Engineer: The target is DNA polymerase III subunit beta from an unclassified Bacteroidota, possibly just one domain: MREDLDDIVECLRGHEHVEAAWLFGSLAQGRERPGSDLDVAVLGERPLSATDKKQLIERLARVSGRPVDLIDLQATRGPIVGRVLQDGTLLFCDDTVLYAELIKRWWFDQADWLPYRRRILKDRRERWMRS

The starting nanobody, numbered sequentially like the target, is: QVQLVESGGGSVQAGGSLRLSCAASGRTIGNYTMAWFRQAPGKERENVAVIFQLGVKTYYAESVKGRFTISRDNAKNTVYLQMNSLKPEDTAVYYCAATQRFPYYPDSESEYDYWGQGTQVTVSS

Co-folded model of the target and the binder:
């Protein structure tokens, strides 16, 4: 896992249009099985082309030995973005402004952010032990 | 693995200042969300301040807002808590905590994977 992670980071950081990357899913949570997917999210200034995405998936599969699920956060909206940010592991970020813009966009996309925050406070009061 | 060691605690008169440091080793902390928590005798541990991944945002508990400042020095791999205008109510053991996520509940202990041993802060009247 550690060796694969270094190779994964090198692969992602070597791509000229990737400024930040996350590991998410079972690998990020330490629940992986031998056949588990490599779930990776990336962020760049522009959406990845279909060719770039395919090439990156192929390279990641070679270095990890796993099936790859690649999410381009520049081109993706909805609940998966929150799952990546809040449950995943940030591998690297070479553009802090771009990262802040993603967080801002994600917050604005959260309809009912205030009720969502209220639910978080309620859940905290109902005790940690249930997790 | 990251290891966290707090320092800078001690005794001070009300109205005084202290700066806590949290030195990290094992990993660089730029990718981490870092937080300070505190626990006064007989009370639950509570969040004091959070600095999110890459320093993009900070958060402060209402009780310390305007008096405390969380910051980081990436070159020293260290997070600080500058505590000004200290009050007796600030007396507690202060803990540094870390996670590699953008936490859902930044003020919840459960979001943080790594913890220091704590440093005592005592504020006298």

Analyst: Every structure and binding effect discussed here is a computational prediction, not a measurement.

Engineer: Does the binder bind better with L54->S/S108->N?

Analyst: No, it is predicted to be far worse, with no reliable placement. Binder L54, in CDR2, rests against target L90, C93, T96 and Y99, while S108 has no steady partner. Serine probably covers that largely hydrophobic patch poorly, though the substitutions are not separated.

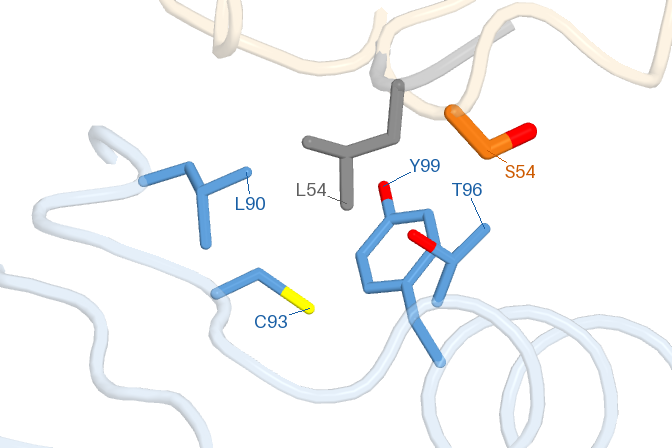
L54->S overlaid on the reference pose near target L90, C93, T96 and Y99, with old side chains gray, new ones orange and target residues blue. These views use one predicted model apiece and draw its polar contacts as dashes; the description keeps to bonds found in a majority of the models.

Engineer: What is the expected outcome of Y104->K/Y105->F in CDR3?

Analyst: Probably improved binding, so this becomes the reference. The pose shifts: binder position 104 keeps target Q86 but loses Y116, and 105 leaves target I120. Those losses do not explain the gain.

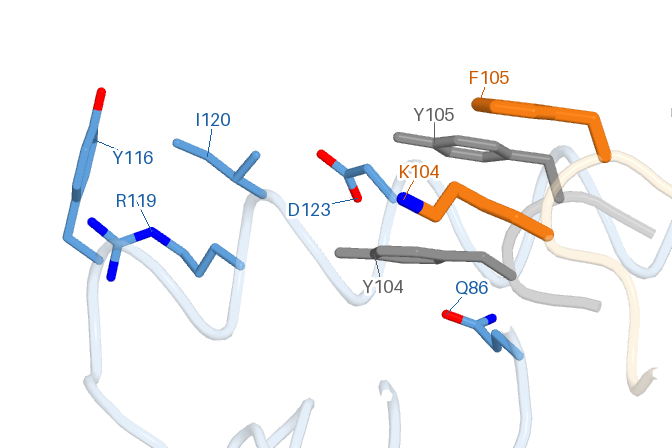
Y104->K/Y105->F with target Q86, Y116 and I120.

Engineer: Is the binder improved by R101->E/F102->Y?

Analyst: It appears not; predicted binding worsens sharply and the pose becomes uncertain. In CDR3, R101 lies against target Q86 and D87, while F102 nestles among target L85, I103, W106 and W107. Glutamate may repel D87, and tyrosine's hydroxyl may suit the hydrophobic pocket badly.

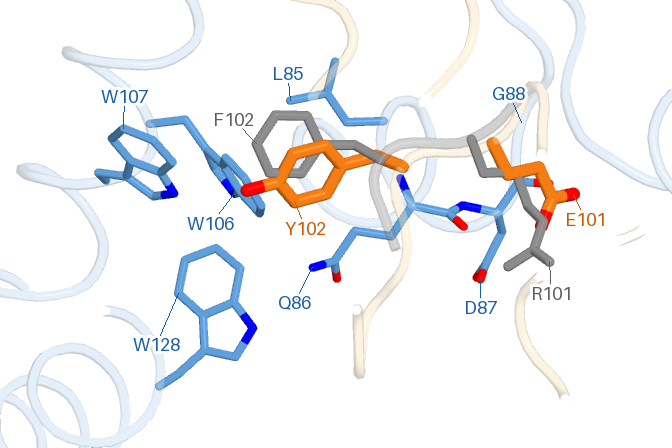
R101->E/F102->Y overlaid on the reference pose near target L85, D87 and W107.

Engineer: If the reference acquires K57->F/P103->A, which way would binding move?

Analyst: Probably nowhere, so the reference stays. Binder position 57 trades target W107 for target A100, I103 and K104, and binder L54 gains target T96. Binder position 103 loses a glancing touch on target Q86. The new packing brings no net predicted benefit.

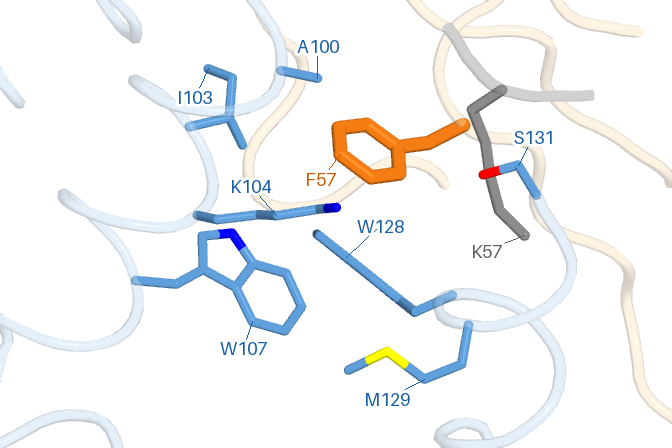
K57->F with target A100, I103, K104 and W107.

Engineer: Is Q53->M/K104->H a gain-of-affinity change?

Analyst: No, predicted affinity falls steeply, and no dependable pose emerges. Binder Q53, in CDR2, touches target L90 and hydrogen-bonds to Y99, a bond methionine is ill-equipped to keep. Histidine also removes most of the positive charge beside target Q86. Either could matter.

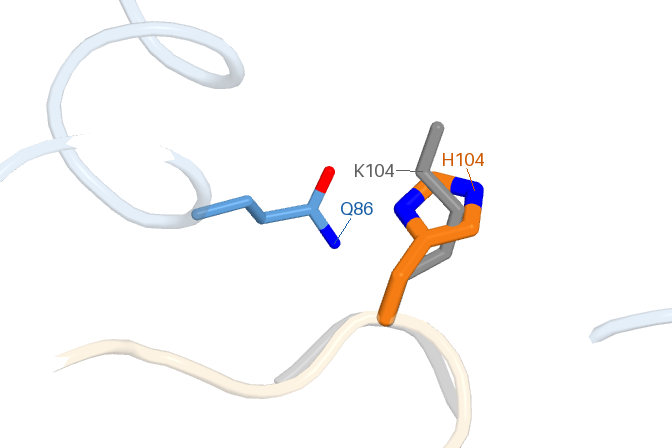
K104->H overlaid on the reference pose beside target Q86.

Engineer: Does it bind better with R27->Q/F105->D?

Analyst: Yes, better in the prediction, and both substitutions carry forward. Binder Q27, in CDR1, just brushes target R2, while position 105 has no stable contact before or after. Binder K104, however, gains a salt bridge to target D87. That bridge, or removing a like charge near R2, may explain the gain.

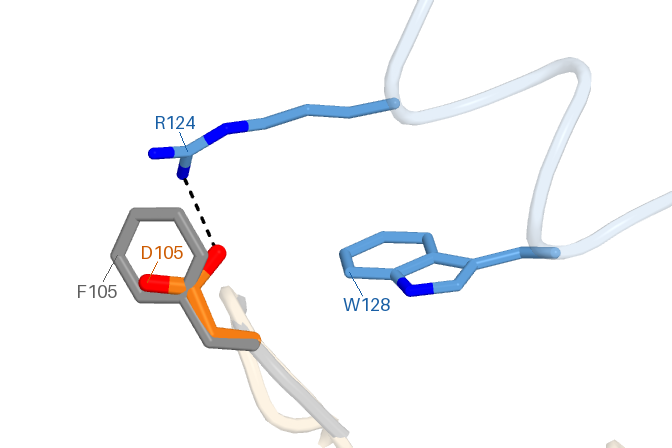
F105->D with target R124 and W128.

Engineer: What should we expect from N31->V/T58->H?

Analyst: Probably improved binding, giving a new reference. In CDR1, N31 touches target L90 and hydrogen-bonds to the L91 backbone; valine gives up that bond and sits against L90 and Y99. The pose shifts, bringing binder Q53 to target I103 and L54 to target T96 and A100, at the cost of other CDR2 contacts. Position 58 stays unengaged, so valine's hydrophobic fit is a plausible but unisolated cause.

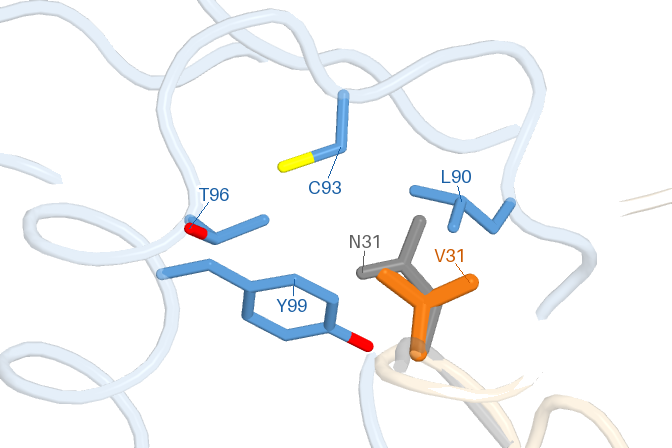
N31->V with target L90 and Y99, the earlier binder overlaid on the new pose.

Engineer: Is the binder improved by R101->G/D105->K?

Analyst: It appears not; modelled binding is much worse, with no settled pose. Binder R101 hydrogen-bonds to the backbone of target Q86 and leans on Q86 and D87. Glycine removes that side chain and may loosen the loop. The charge reversal at 105, which lacks a steady partner, could also contribute.

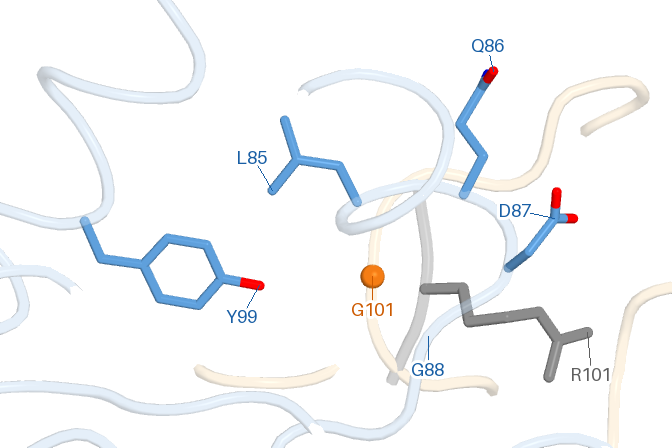
R101->G overlaid on the reference pose near target Q86 and D87.

Engineer: With L54->V/F102->N, where would binding go?

Analyst: Far downward, most likely, and the complex cannot be placed with confidence. Binder L54 covers T96, Y99 and A100 on a target helix, which valine may be too short to reach. Asparagine meanwhile puts a small polar group where F102 fills the hydrophobic pocket.

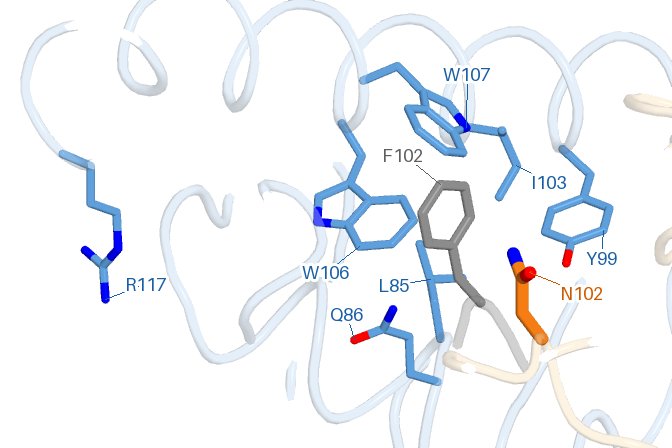
F102->N with target L85, I103, W106 and W107.

Engineer: Does V31->Y raise affinity?

Analyst: No, it greatly reduces predicted affinity. Tyrosine keeps target L90 and Y99, adds C93, and hydrogen-bonds to T96 and the C93 backbone, but the pose shifts. The contacts do not explain the drop; perhaps the bulky ring displaces the binder from a better fit.

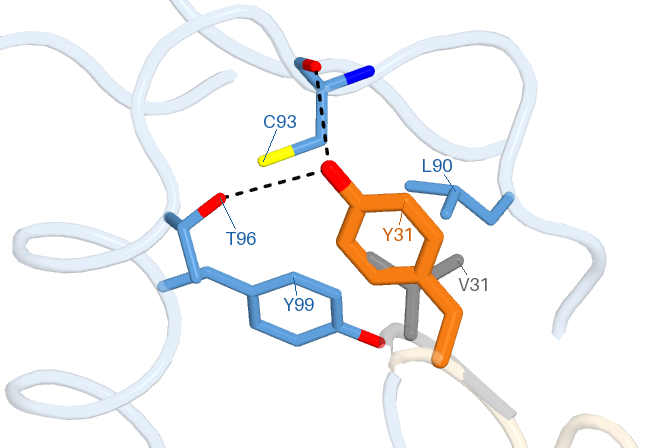
V31->Y with target L90, C93, T96 and Y99.

Engineer: Is binding better with Q53->Y/D105->E?

Analyst: No, it is computed to be far worse, without a trustworthy pose. Binder Q53 hydrogen-bonds to target Y99 and touches I103, and a rigid ring may not reproduce that geometry. The change at 105 preserves the charge and looks milder, but is not tested alone.

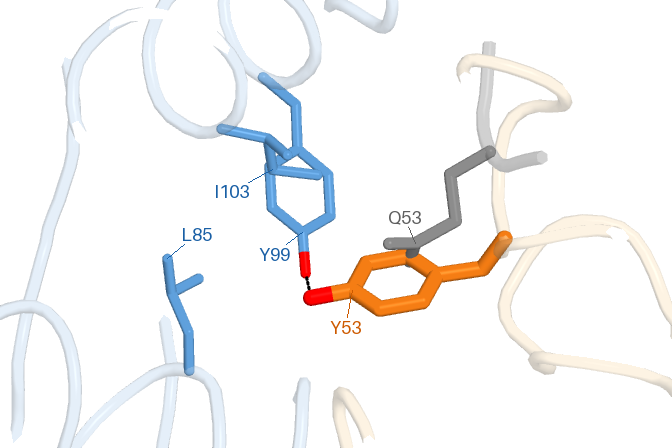
Q53->Y with target L85, Y99 and I103.

Engineer: What is the expected outcome of R101->N/F102->S?

Analyst: Probably much diminished binding, with the placement unresolved. Asparagine lacks arginine's reach and charge beside target Q86 and D87. Serine would leave the neighbouring pocket, lined by target W106 and W107, largely empty.

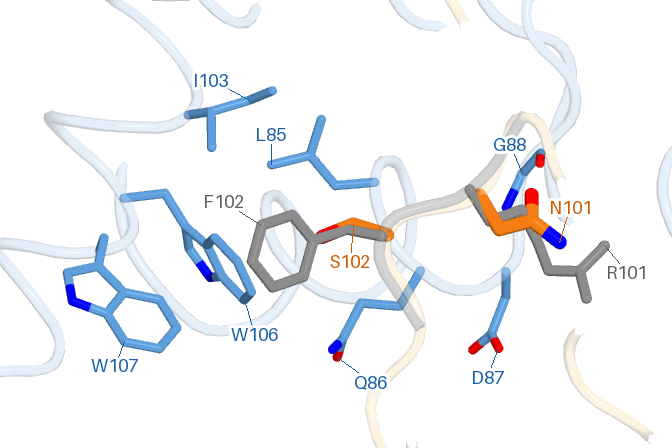
R101->N/F102->S overlaid on the reference pose near target Q86, D87, W106 and W107.

Engineer: Is the binder improved by F102->N alone?

Analyst: It appears not; predicted binding worsens drastically and no convincing pose remains, so this substitution is damaging by itself. Binder F102 makes backbone hydrogen bonds with target L85 and Q86. Asparagine could make those too, which suggests the ring's burial against L85, I103, W106 and W107 is what matters.

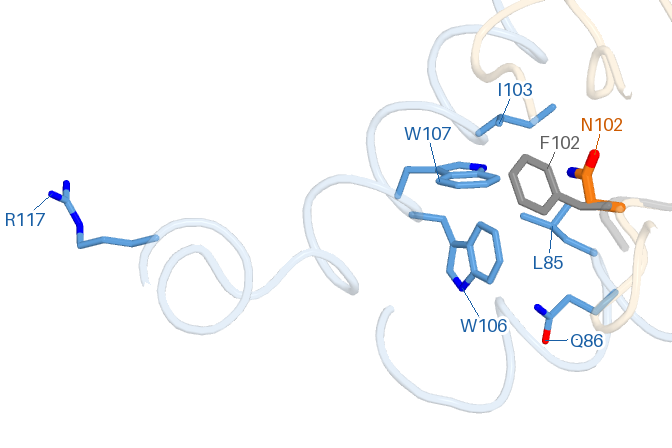
F102->N with target L85, Q86, I103, W106 and W107.

Engineer: If the reference acquires Q53->L/L54->N, which way does binding move?

Analyst: Steeply downward, most likely. Binder L53 touches target Y99 and I103 but loses the hydrogen bond, and N54 retains only target A100. As the pose shifts, binder V56 leaves target I103 and K104. This helix seems to prefer the polar group at 53 and the hydrophobic one at 54.

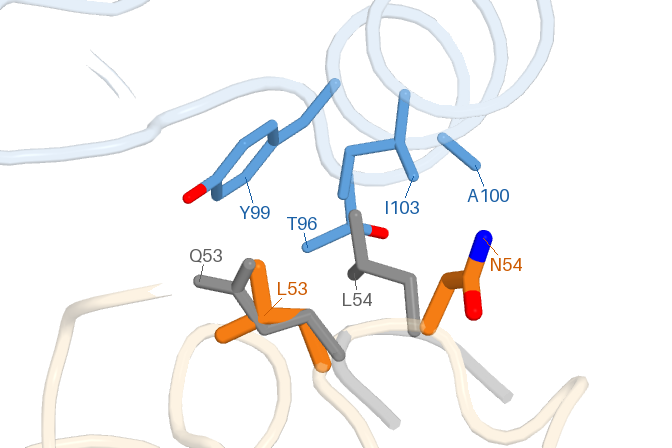
Q53->L/L54->N with target T96, Y99, A100 and I103.

Engineer: Is K57->S a gain-of-affinity substitution?

Analyst: Yes, predicted affinity improves, making this the reference. Lysine in CDR2 lies against target W107, whereas serine only grazes it. The pose shifts: binder V31 trades target Y99 for F92, Q53 trades target I103 for L90 and Y99, and L54 leaves target T96. The smaller side chain may let the loops settle more comfortably.

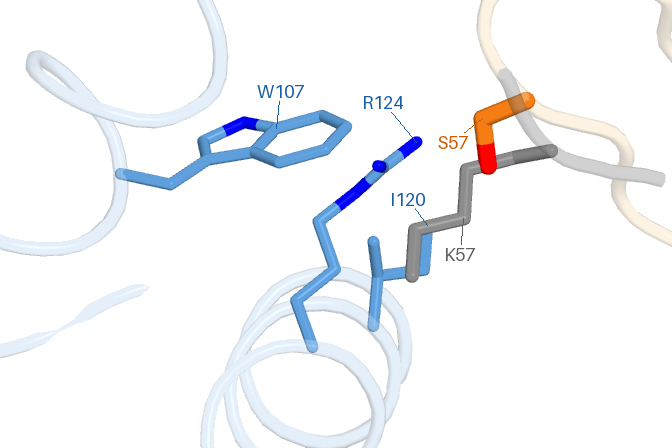
K57->S with target W107, I120 and R124.

Engineer: Does it bind better with Q53->H/S57->N?

Analyst: No, the prediction is far worse, and the pose is in doubt. Histidine can hydrogen-bond, but may not match glutamine's flexible reach to target Y99. Asparagine also adds bulk beside target W107, so the cause is ambiguous.

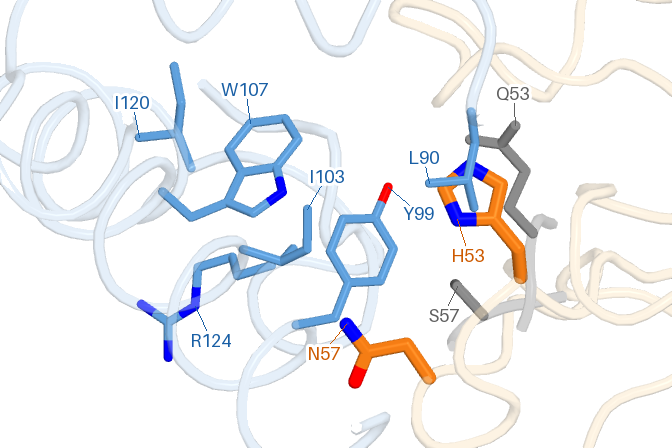
Q53->H/S57->N with target L90, Y99 and W107.

Engineer: What outcome is expected from V31->T/F102->S?

Analyst: Probably greatly diminished binding, with no firm placement. Threonine brings a hydroxyl to where binder V31 meets target L90 and F92. Serine removes the ring from the target's hydrophobic pocket, which could suffice, judging by F102->N.

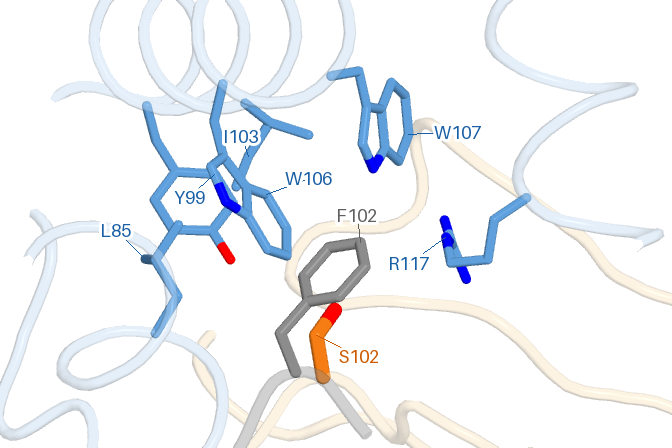
F102->S overlaid on the reference pose near target L85, I103, W106 and W107.

Engineer: Is the binder improved by V31->N/D105->Y?

Analyst: It appears not; predicted binding worsens considerably. Asparagine keeps target L90 but loses F92, and position 105 still has no steady partner. The pose shifts, costing binder Q100 a hydrogen bond to the target L90 backbone and binder K104 its salt bridge to target D87. Either substitution could be responsible.

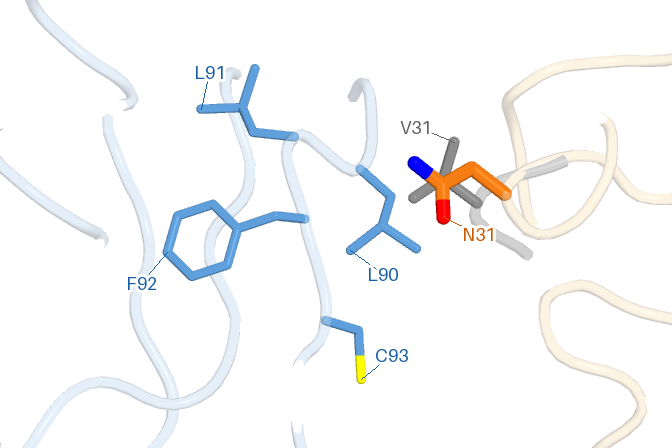
V31->N with target L90, L91, F92 and C93.

Engineer: Which design comes out best overall?

Analyst: The candidate that adds K57->S. It carries R27->Q/N31->V/K57->S/T58->H/Y104->K/Y105->D, has a confidently modelled interface, and is predicted to bind far better than the start.

Its sequence is: QVQLVESGGGSVQAGGSLRLSCAASGQTIGVYTMAWFRQAPGKERENVAVIFQLGVSHYYAESVKGRFTISRDNAKNTVYLQMNSLKPEDTAVYYCAATQRFPKDPDSESEYDYWGQGTQVTVSS

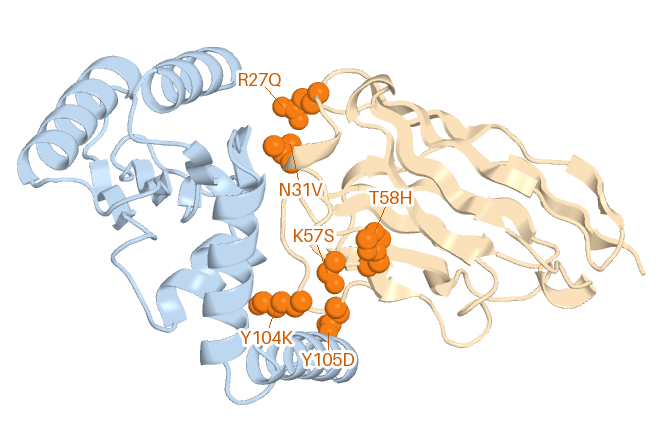
The final complex, with target pale blue, binder pale orange and side chains that differ from the start as orange spheres.

Engineer: What does this target want from a binder?

Analyst: The predictions favor phenylalanine at binder 102, buried among target L85, I103, W106 and W107. Around it, they favor R101 and K104 beside target Q86 and D87, with backbone pairing from binder Q100 to target L90 and from F102 to L85.

They also favor a compact hydrophobic residue at binder 31 against target L90 and F92, glutamine at 53 to hydrogen-bond with target Y99, and hydrophobic L54 and V56 around that tyrosine. Serine suits binder 57. Aspartate at 105 accompanies the salt bridge, although it has no steady target contact itself.

The clearest things to avoid are a small polar residue at 102 and a bulky ring at 31. Replacing binder Q53, L54 or R101 also looks risky, though that evidence comes only from paired substitutions. Extra contacts alone do not ensure better predicted binding.